Engineer: The target is an acyltransferase from Micrococcaceae: MNIRGKVQTIESVVRGRIAGHKHIRLGRAAKLRLSRGSITTGGKVTIGRGTLVGVAGGAEPASLHIGAGTRIGAQSVINVASSVTIGEYCEFSWRVQILDTDFHRITYADGRQSTKTRPIKIGDHVLIGTGAIILKGVTIGDGAVIGAGSVVSKDVPANAVVSGNPAVVRGSISNWV

The starting minibinder is: DEEELIELVAEKFEELYEVITKFDKKNASEIIEKILELIADKVVKNNISDPPKYIKKVTSELIEELRKLN

Structure prediction before any mutation:
Amino acid sequence: MNIRGKVQTIESVVRGRIAGHKHIRLGRAAKLRLSRGSITTGGKVTIGRGTLVGVAGGAEPASLHIGAGTRIGAQSVINVASSVTIGEYCEFSWRVQILDTDFHRITYADGRQSTKTRPIKIGDHVLIGTGAIILKGVTIGDGAVIGAGSVVSKDVPANAVVSGNPAVVRGSISNWV
Amino acid sequence: DEEELIELVAEKFEELYEVITKFDKKNASEIIEKILELIADKVVKNNISDPPKYIKKVTSELIEELRKLN
Repeated sequence: MNIRGKVQTIESVVRGRIAGHKHIRLGRAAKLRLSRGSITTGGKVTIGRGTLVGVAGGAEPASLHIGAGTRIGAQSVINVASSVTIGEYCEFSWRVQILDTDFHRITYADGRQSTKTRPIKIGDHVLIGTGAIILKGVTIGDGAVIGAGSVVSKDVPANAVVSGNPAVVRGSISNWV
Repeated sequence: DEEELIELVAEKFEELYEVITKFDKKNASEIIEKILELIADKVVKNNISDPPKYIKKVTSELIEELRKLN
């Protein structure tokens, strides 16, 4: 590892520790904002430069859990109003958005009302491409691949590849590296 | 090993942070972040060959100087 890489590692470890999270390697300009909520990790995790993580509960505390070895790419947004769980050894690329709330309740013409906030669960070894958006209430199974720029509004089966807006299953894989 | 040395550097920065909070609790997080970035940028710019050792040394010296100021 060259000098720049060694310094970046040192810097990110220090930044995480000062923020109160000794297992989070926190990139430059990344922010962790907690209000009636918590962040837990299963081990060492990386949150890339400029990524904004907000965990803000309402009547009940909100929680974010990130499994060991998971890397969240630069300039991403994770907004947790209830619960987001991310498994181990996931790879999120740049500008990924994870939003367990749409912040507003919608009343449809027929009188139905939306559920504003619903938990997100992402399994282990999930690859999320640049610019993908994961919306409230989605469960993503282990080993799944989310194509770049996808908007995921429905559950993704384990080992599935999905893409598009709305994201749809394109196939199955055995592994990604 | 290298990971142990990195953790020692992180502990030194926690100590520096605590010292800074005695001077300016409101801005301590911002101040420590700026110090960290300046030291990190200097190591990269000057191609300093043993970054953990250098950073730990500089941080320790800064702690000592700040403690003299009370």

Analyst: Every structure and binding effect here is computed, not measured.

Engineer: Is A10T, E11Q, E37Q and I55V a mutant I'd regret ordering? Binder A10 rests on target V14 and R17, and binder E11 forms a salt bridge with that arginine. E37 meets target R28, and I55 target I10.

Analyst: Probably; predicted binding gets far worse. T10 keeps R17 but loses V14, Q11 and V55 lack steady contacts, and Q37 stays on R28. Lost hydrophobic packing and a lost charge pair may both contribute.

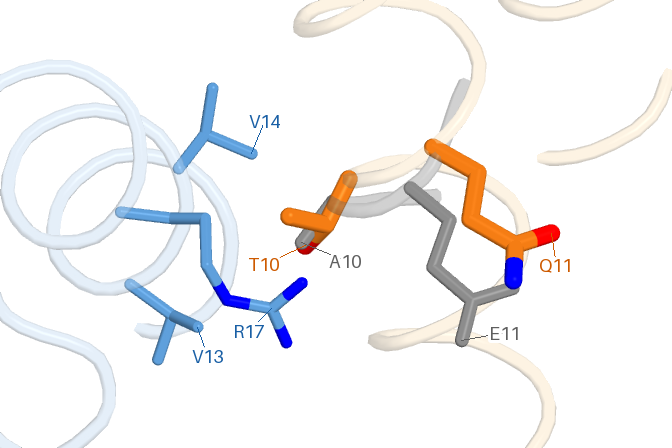
A10T and E11Q near target V13, V14 and R17, with old side chains gray, new ones orange and target residues blue. These views use one predicted model apiece and draw its polar contacts as dashes; a bond that most other predictions lack is treated as absent in the text.

Engineer: Binder Y17 lies against target I18, which I32 only grazes. Is the Y17I, I32E mutant a stronger or weaker binder than the start?

Analyst: Much weaker, by prediction, with no reliable placement on the target. A charged glutamate beside hydrophobic I18 may be costly, though neither mutation is tested alone.

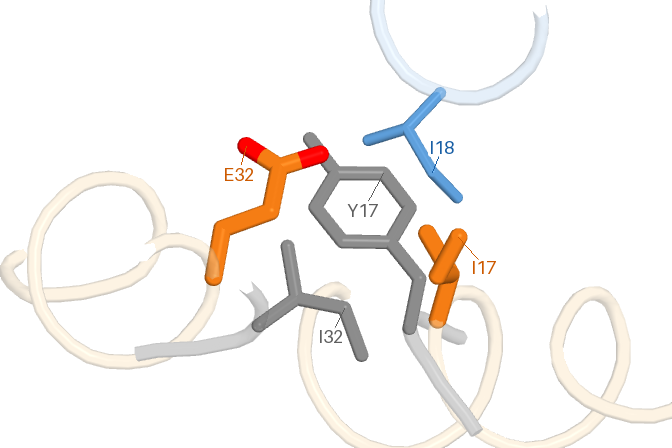
Y17I and I32E, overlaid on the earlier pose, beside target I18.

Engineer: Do F13Y, E33T, A40L and V44I compromise recognition? F13 contacts target V14, E33 pairs with target R15, A40 meets target E11, and V44 covers target R4 and V7.

Analyst: Yes, predicted recognition is severely compromised. No dependable complex emerges, so contacts can't identify the cause.

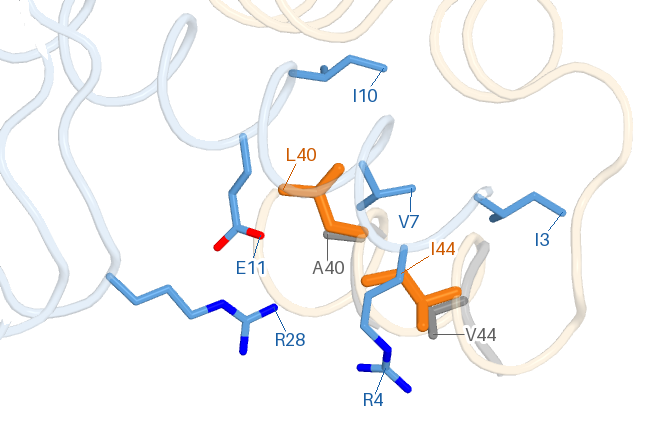
V44I and A40L, overlaid on the earlier pose, near target R4, V7, E11 and R28.

Engineer: Would I regret ordering A10L, E37I, N47D and P51N? On the target, A10 touches V14 and R17, E37 touches R28, N47 touches I3, and P51 touches V7.

Analyst: Probably; expected binding falls sharply, and the pose is uncertain. Leucine may be too large for the alanine's space, but any of the four could be responsible.

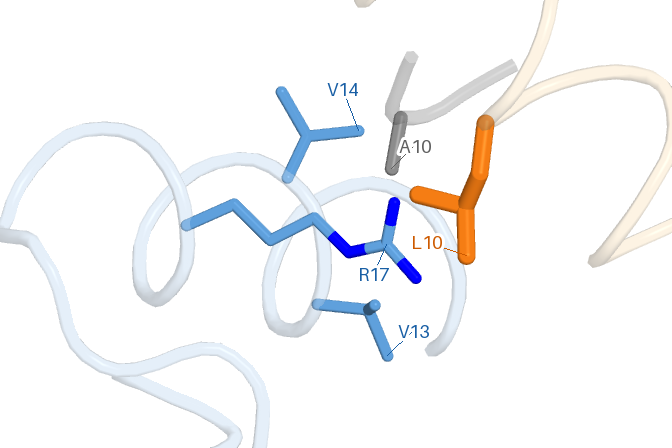
A10L beside target V13, V14 and R17.

Engineer: Is Y17L with P52A stronger or weaker than the start? Y17, in the binder's first helix, sits on target I18, and P52, in its third, sits on target I10.

Analyst: Stronger, as predicted, so this becomes the current lead. Both new residues only brush those partners, while binder P51 gains contact with target K6. Smaller side chains might let the helices settle better, but the credit belongs to the pair.

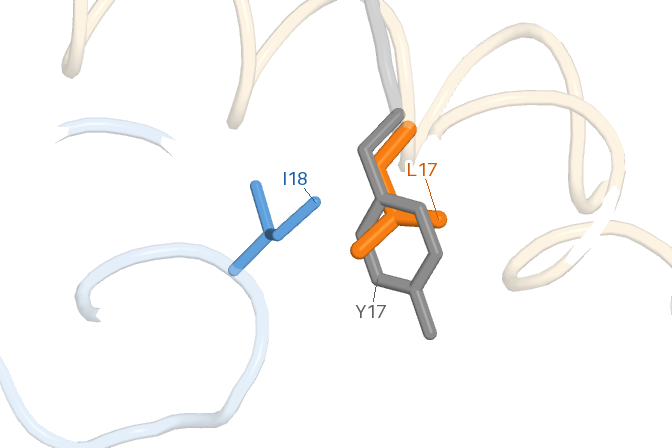
Y17L beside target I18.

Engineer: Does adding I6L, V9A, L36A and A52L compromise recognition? I6 rests on target I10 and V13, and L36 on target E11, V14 and R15. V9 skims target I10 and V14, and A52 skims I10.

Analyst: Yes, modelled recognition suffers greatly, with no trustworthy pose. Trimming two side chains to alanine plausibly removes hydrophobic support from the interface or the binder's own core.

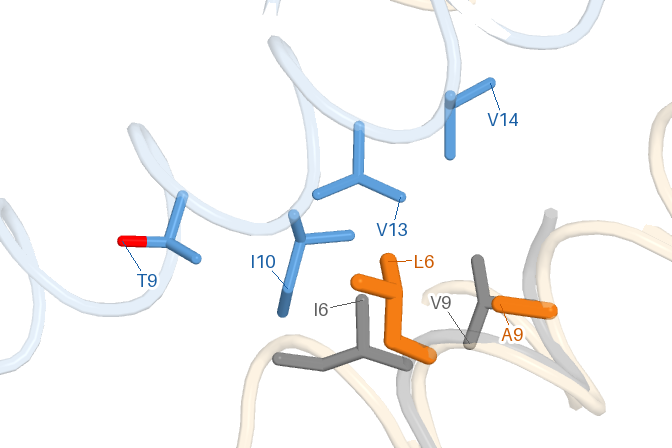
I6L and V9A, overlaid on the earlier pose, near target T9, I10, V13 and V14.

Engineer: Is F23I with A40S an order I'd regret? F23 has no lasting target contact, and A40, in the second helix, now lightly touches target V7, E11 and R28.

Analyst: Not really; predicted binding is about unchanged, and the current lead stays. I23 remains off the interface and S40 keeps the same faint contacts, probably because serine is nearly as small as alanine.

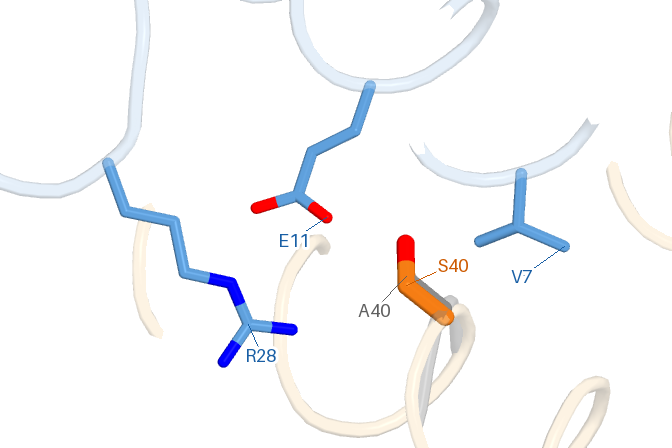
A40S near target V7, E11 and R28.

Engineer: Is the E3V, L17I, A40L, I48L mutant stronger or weaker than the current lead? E3 forms a salt bridge with target K44. The others make glancing contacts: L17 with target I18, A40 with target V7, E11 and R28, and I48 with target I3.

Analyst: Far weaker in the prediction. I17 now presses on I18 and L40 on V7 and E11, but the K44 bridge disappears, as does binder A10's packing against target V14. The lost bridge may matter, or the bulkier residue 40 may shift the helices.

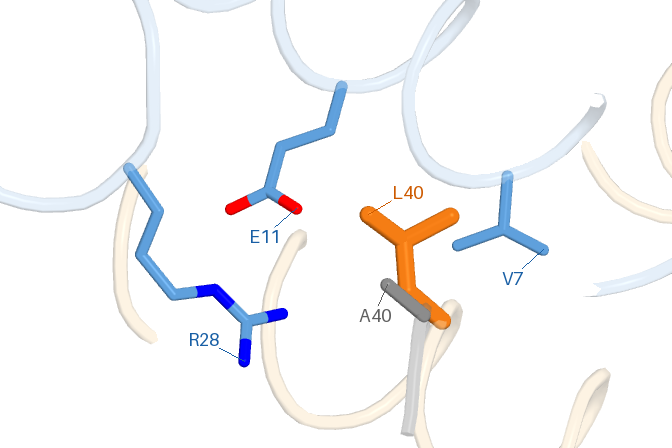
A40L near target V7, E11 and R28.

Engineer: Do L38K, A40S, N46K and I63V compromise recognition? Only A40 reaches the target, with those same light contacts.

Analyst: No, predicted recognition is essentially unaffected, and the current lead stands. S40 lies against target E11 and hydrogen-bonds to it, while binder E33 and L36 lose packing against target R15. A hydroxyl suits a carboxylate, but gains and losses may cancel.

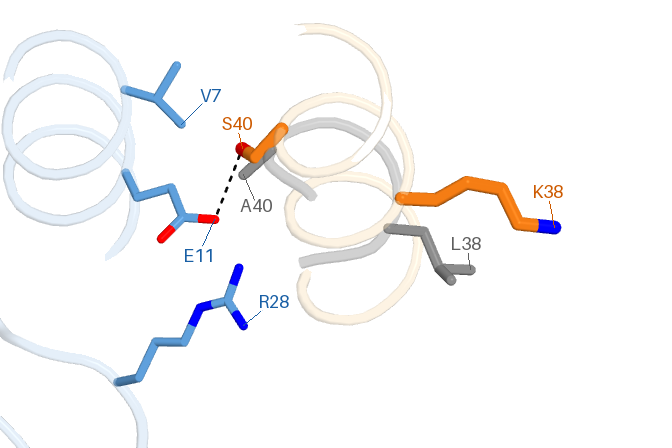
A40S and L38K, with target V7, E11 and R28.

Engineer: Would I regret D1S, I32V, L36I and A40S? D1 has no steady partner, I32 now rests on target I18, L36 spans target E11, V14 and R15, and A40 grazes target V7, E11 and R28.

Analyst: No, predicted binding improves, and all four join the current lead. V32 keeps I18, I36 keeps E11 and V14, and S40 hydrogen-bonds to E11. Binder E37 gains a backbone hydrogen bond with target R28, and binder E33 no longer sits near the like-charged target E11. The second helix may fit better, though A40S is unlikely to suffice, since both earlier mutants carrying it are neutral.

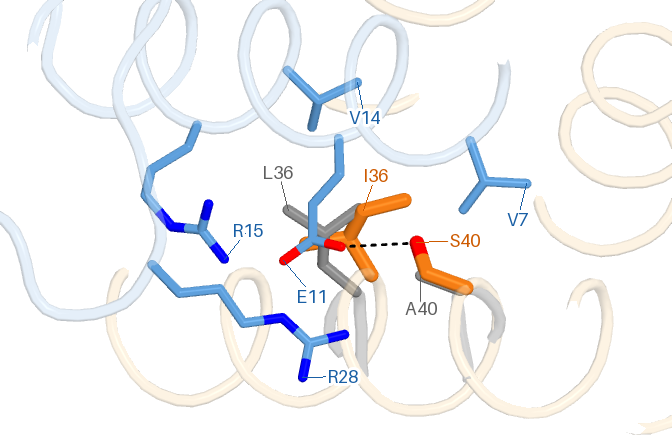
L36I and A40S near target V7, E11, V14, R15 and R28.

Engineer: Is F13V with S40N stronger or weaker than this new lead? F13 contacts target V14, and S40 has its hydrogen bond to target E11.

Analyst: Weaker, by prediction. V13 touches target V14 and I18, and N40 keeps the bond while reaching target V7. However, binder I36 loses target E11, and E37 loses its salt bridge to target R15 and its backbone bond to R28. The new contacts may come at their neighbours' expense.

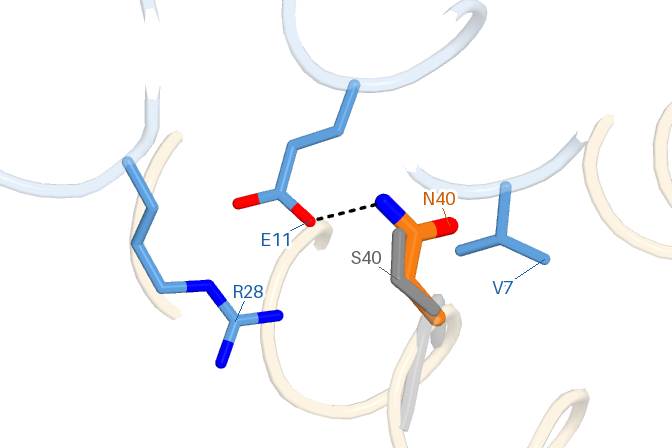
S40N near target V7, E11 and R28.

Engineer: Do T21S and D24N compromise recognition? Neither original residue, in the first helix and the following loop, steadily touches the target.

Analyst: No, modelled recognition is about the same, so neither is kept. Both replacements stay out of contact, which probably explains the tolerance.

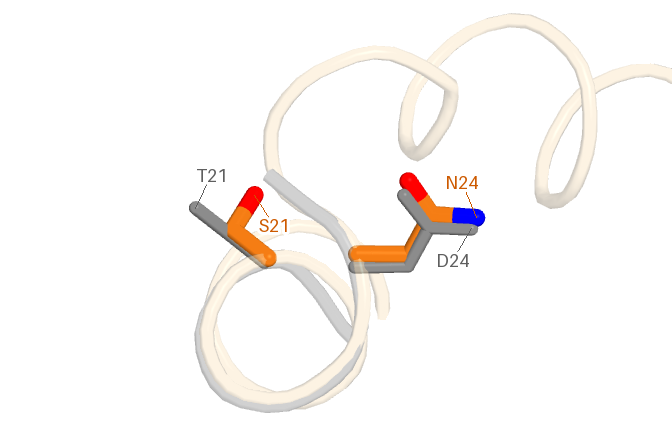
T21S and D24N, with no target residue near enough to draw.

Engineer: Would I regret ordering K56L and N70Q? K56 in the third helix and N70 at the binder's tail have no stable target partners.

Analyst: Not really; expected binding holds level, and the current lead remains. Neither new residue engages the target, so the leucine seems to bury nothing extra at the interface.

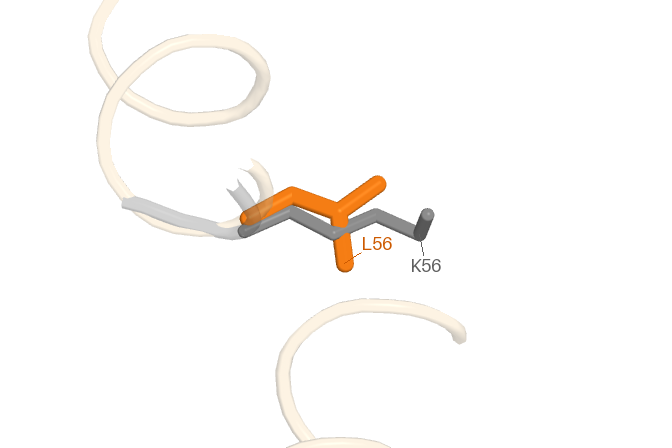
K56L, with no target residue near enough to draw.

Engineer: Is L38K with I63V stronger or weaker than the current lead? Both positions lack steady target contacts.

Analyst: Neither; it is predicted to be about on par and isn't carried forward. K38 and V63 remain uninvolved, consistent with the earlier neutral mutant containing both.

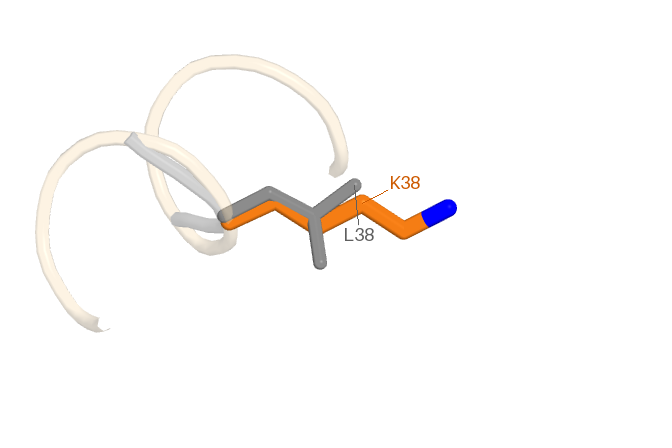
L38K, with no target residue near enough to draw.

Engineer: Do F13E, E14D, E37G and V43A compromise recognition? F13 and V43 cover target V14 and V7, respectively. E14 pairs with target R17, and E37 engages target R15 and R28.

Analyst: Yes, predicted recognition is badly compromised, leaving no credible pose. Placing charge against a valine, shortening a salt-bridging side chain and putting flexible glycine in a helix could each hurt.

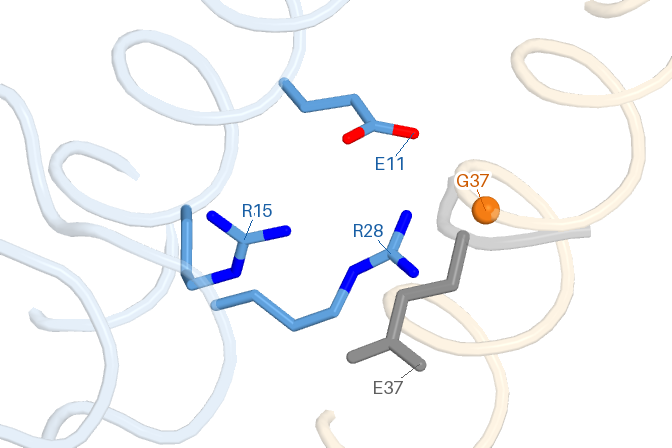
E37G near target E11, R15 and R28.

Engineer: Is E3D, L17Y, I36V and I48L a mutant I'd regret? I36 lies against target E11 and V14, while E3, L17 and I48 just brush target K44, I18 and I3, respectively.

Analyst: Probably; computed binding gets much worse. Y17 regains I18, V36 keeps both partners, and D3 and L48 stay marginal. Binder E37 loses its backbone bond to target R28, and P51 loses target V7, but other contacts form, so the size of the drop isn't well explained.

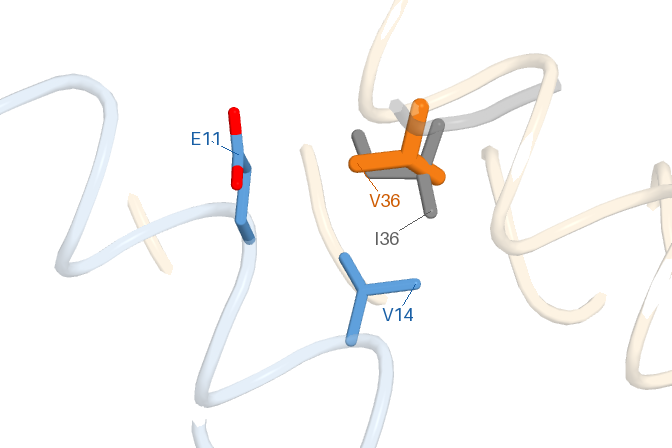
I36V beside target E11 and V14.

Engineer: Is the I6M, L17M, D41T, S49R mutant stronger or weaker? I6 covers target I10 and V13, and D41 forms a salt bridge with target R28. L17 skims target I18, and S49 target I3.

Analyst: Far weaker than the current lead, as modelled. M6 contacts target T9 and I10, M17 rests on I18, and T41 and R49 have no steady partners. Binder V32 loses I18, and several salt bridges rearrange. Losing the aspartate's charge or the fit against V13 may outweigh the gains.

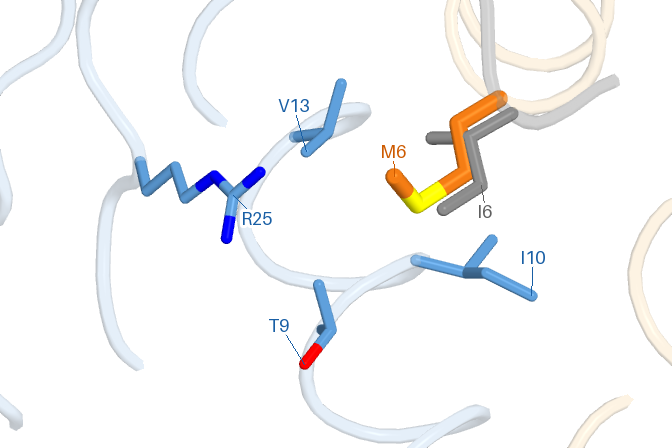
I6M near target T9, I10, V13 and R25.

Engineer: Do A10V and I36K compromise recognition? A10 sits against target R17, and I36 against target E11 and V14.

Analyst: Yes, predicted recognition deteriorates steeply, and the binder has no convincing placement. Lysine could in principle pair with E11, but it would also bring charge beside hydrophobic V14. Valine may additionally crowd position 10.

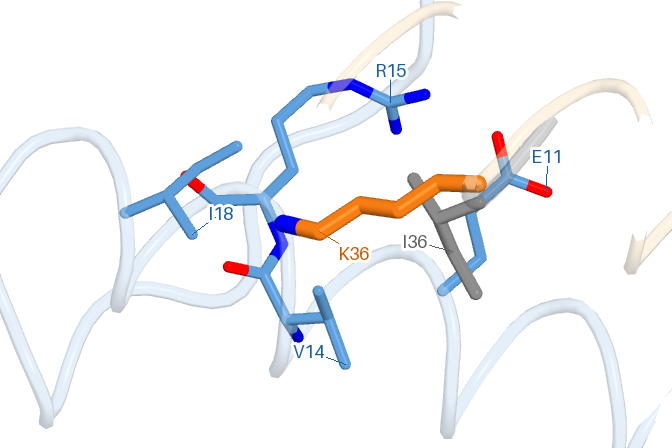
I36K, overlaid on the earlier pose, near target E11, V14, R15 and I18.

Engineer: Which design comes out best overall?

Analyst: The best predicted binder carries D1S, Y17L, I32V, L36I, A40S and P52A, and has a confidently modelled interface: SEEELIELVAEKFEELLEVITKFDKKNASEIVEKIIELISDKVVKNNISDPAKYIKKVTSELIEELRKLN

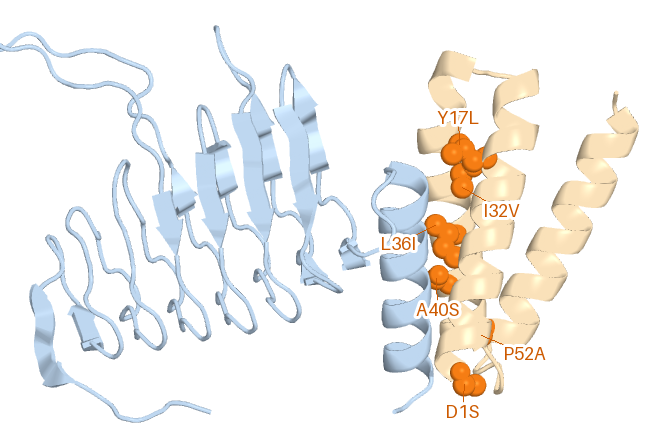
The final complex, with the target pale blue, the binder pale orange and side chains differing from the start as orange spheres.

Engineer: What does this target want from a binder?

Analyst: The predictions favor hydrophobic cover along the target's N-terminal helical stretch. Binder V43, V44 and P51 meet target V7; I6 and I55 meet target I10; F13 and I36 meet target V14; and V32 meets target I18. Around that strip, they favor acidic side chains facing the target's arginines: binder E7 and E14 at R17, E37 at R15, and D41 at R28.

They also favor small residues at close approaches, with alanine at binder position 10 and alanine or serine at 40, where serine can hydrogen-bond to target E11. They argue against enlarging those two, putting charge at 13, 32 or 36, or removing the acids at 37 and 41, although these lessons are inferred from combined mutations. Mutants changed only away from the interface leave predicted binding about where it is.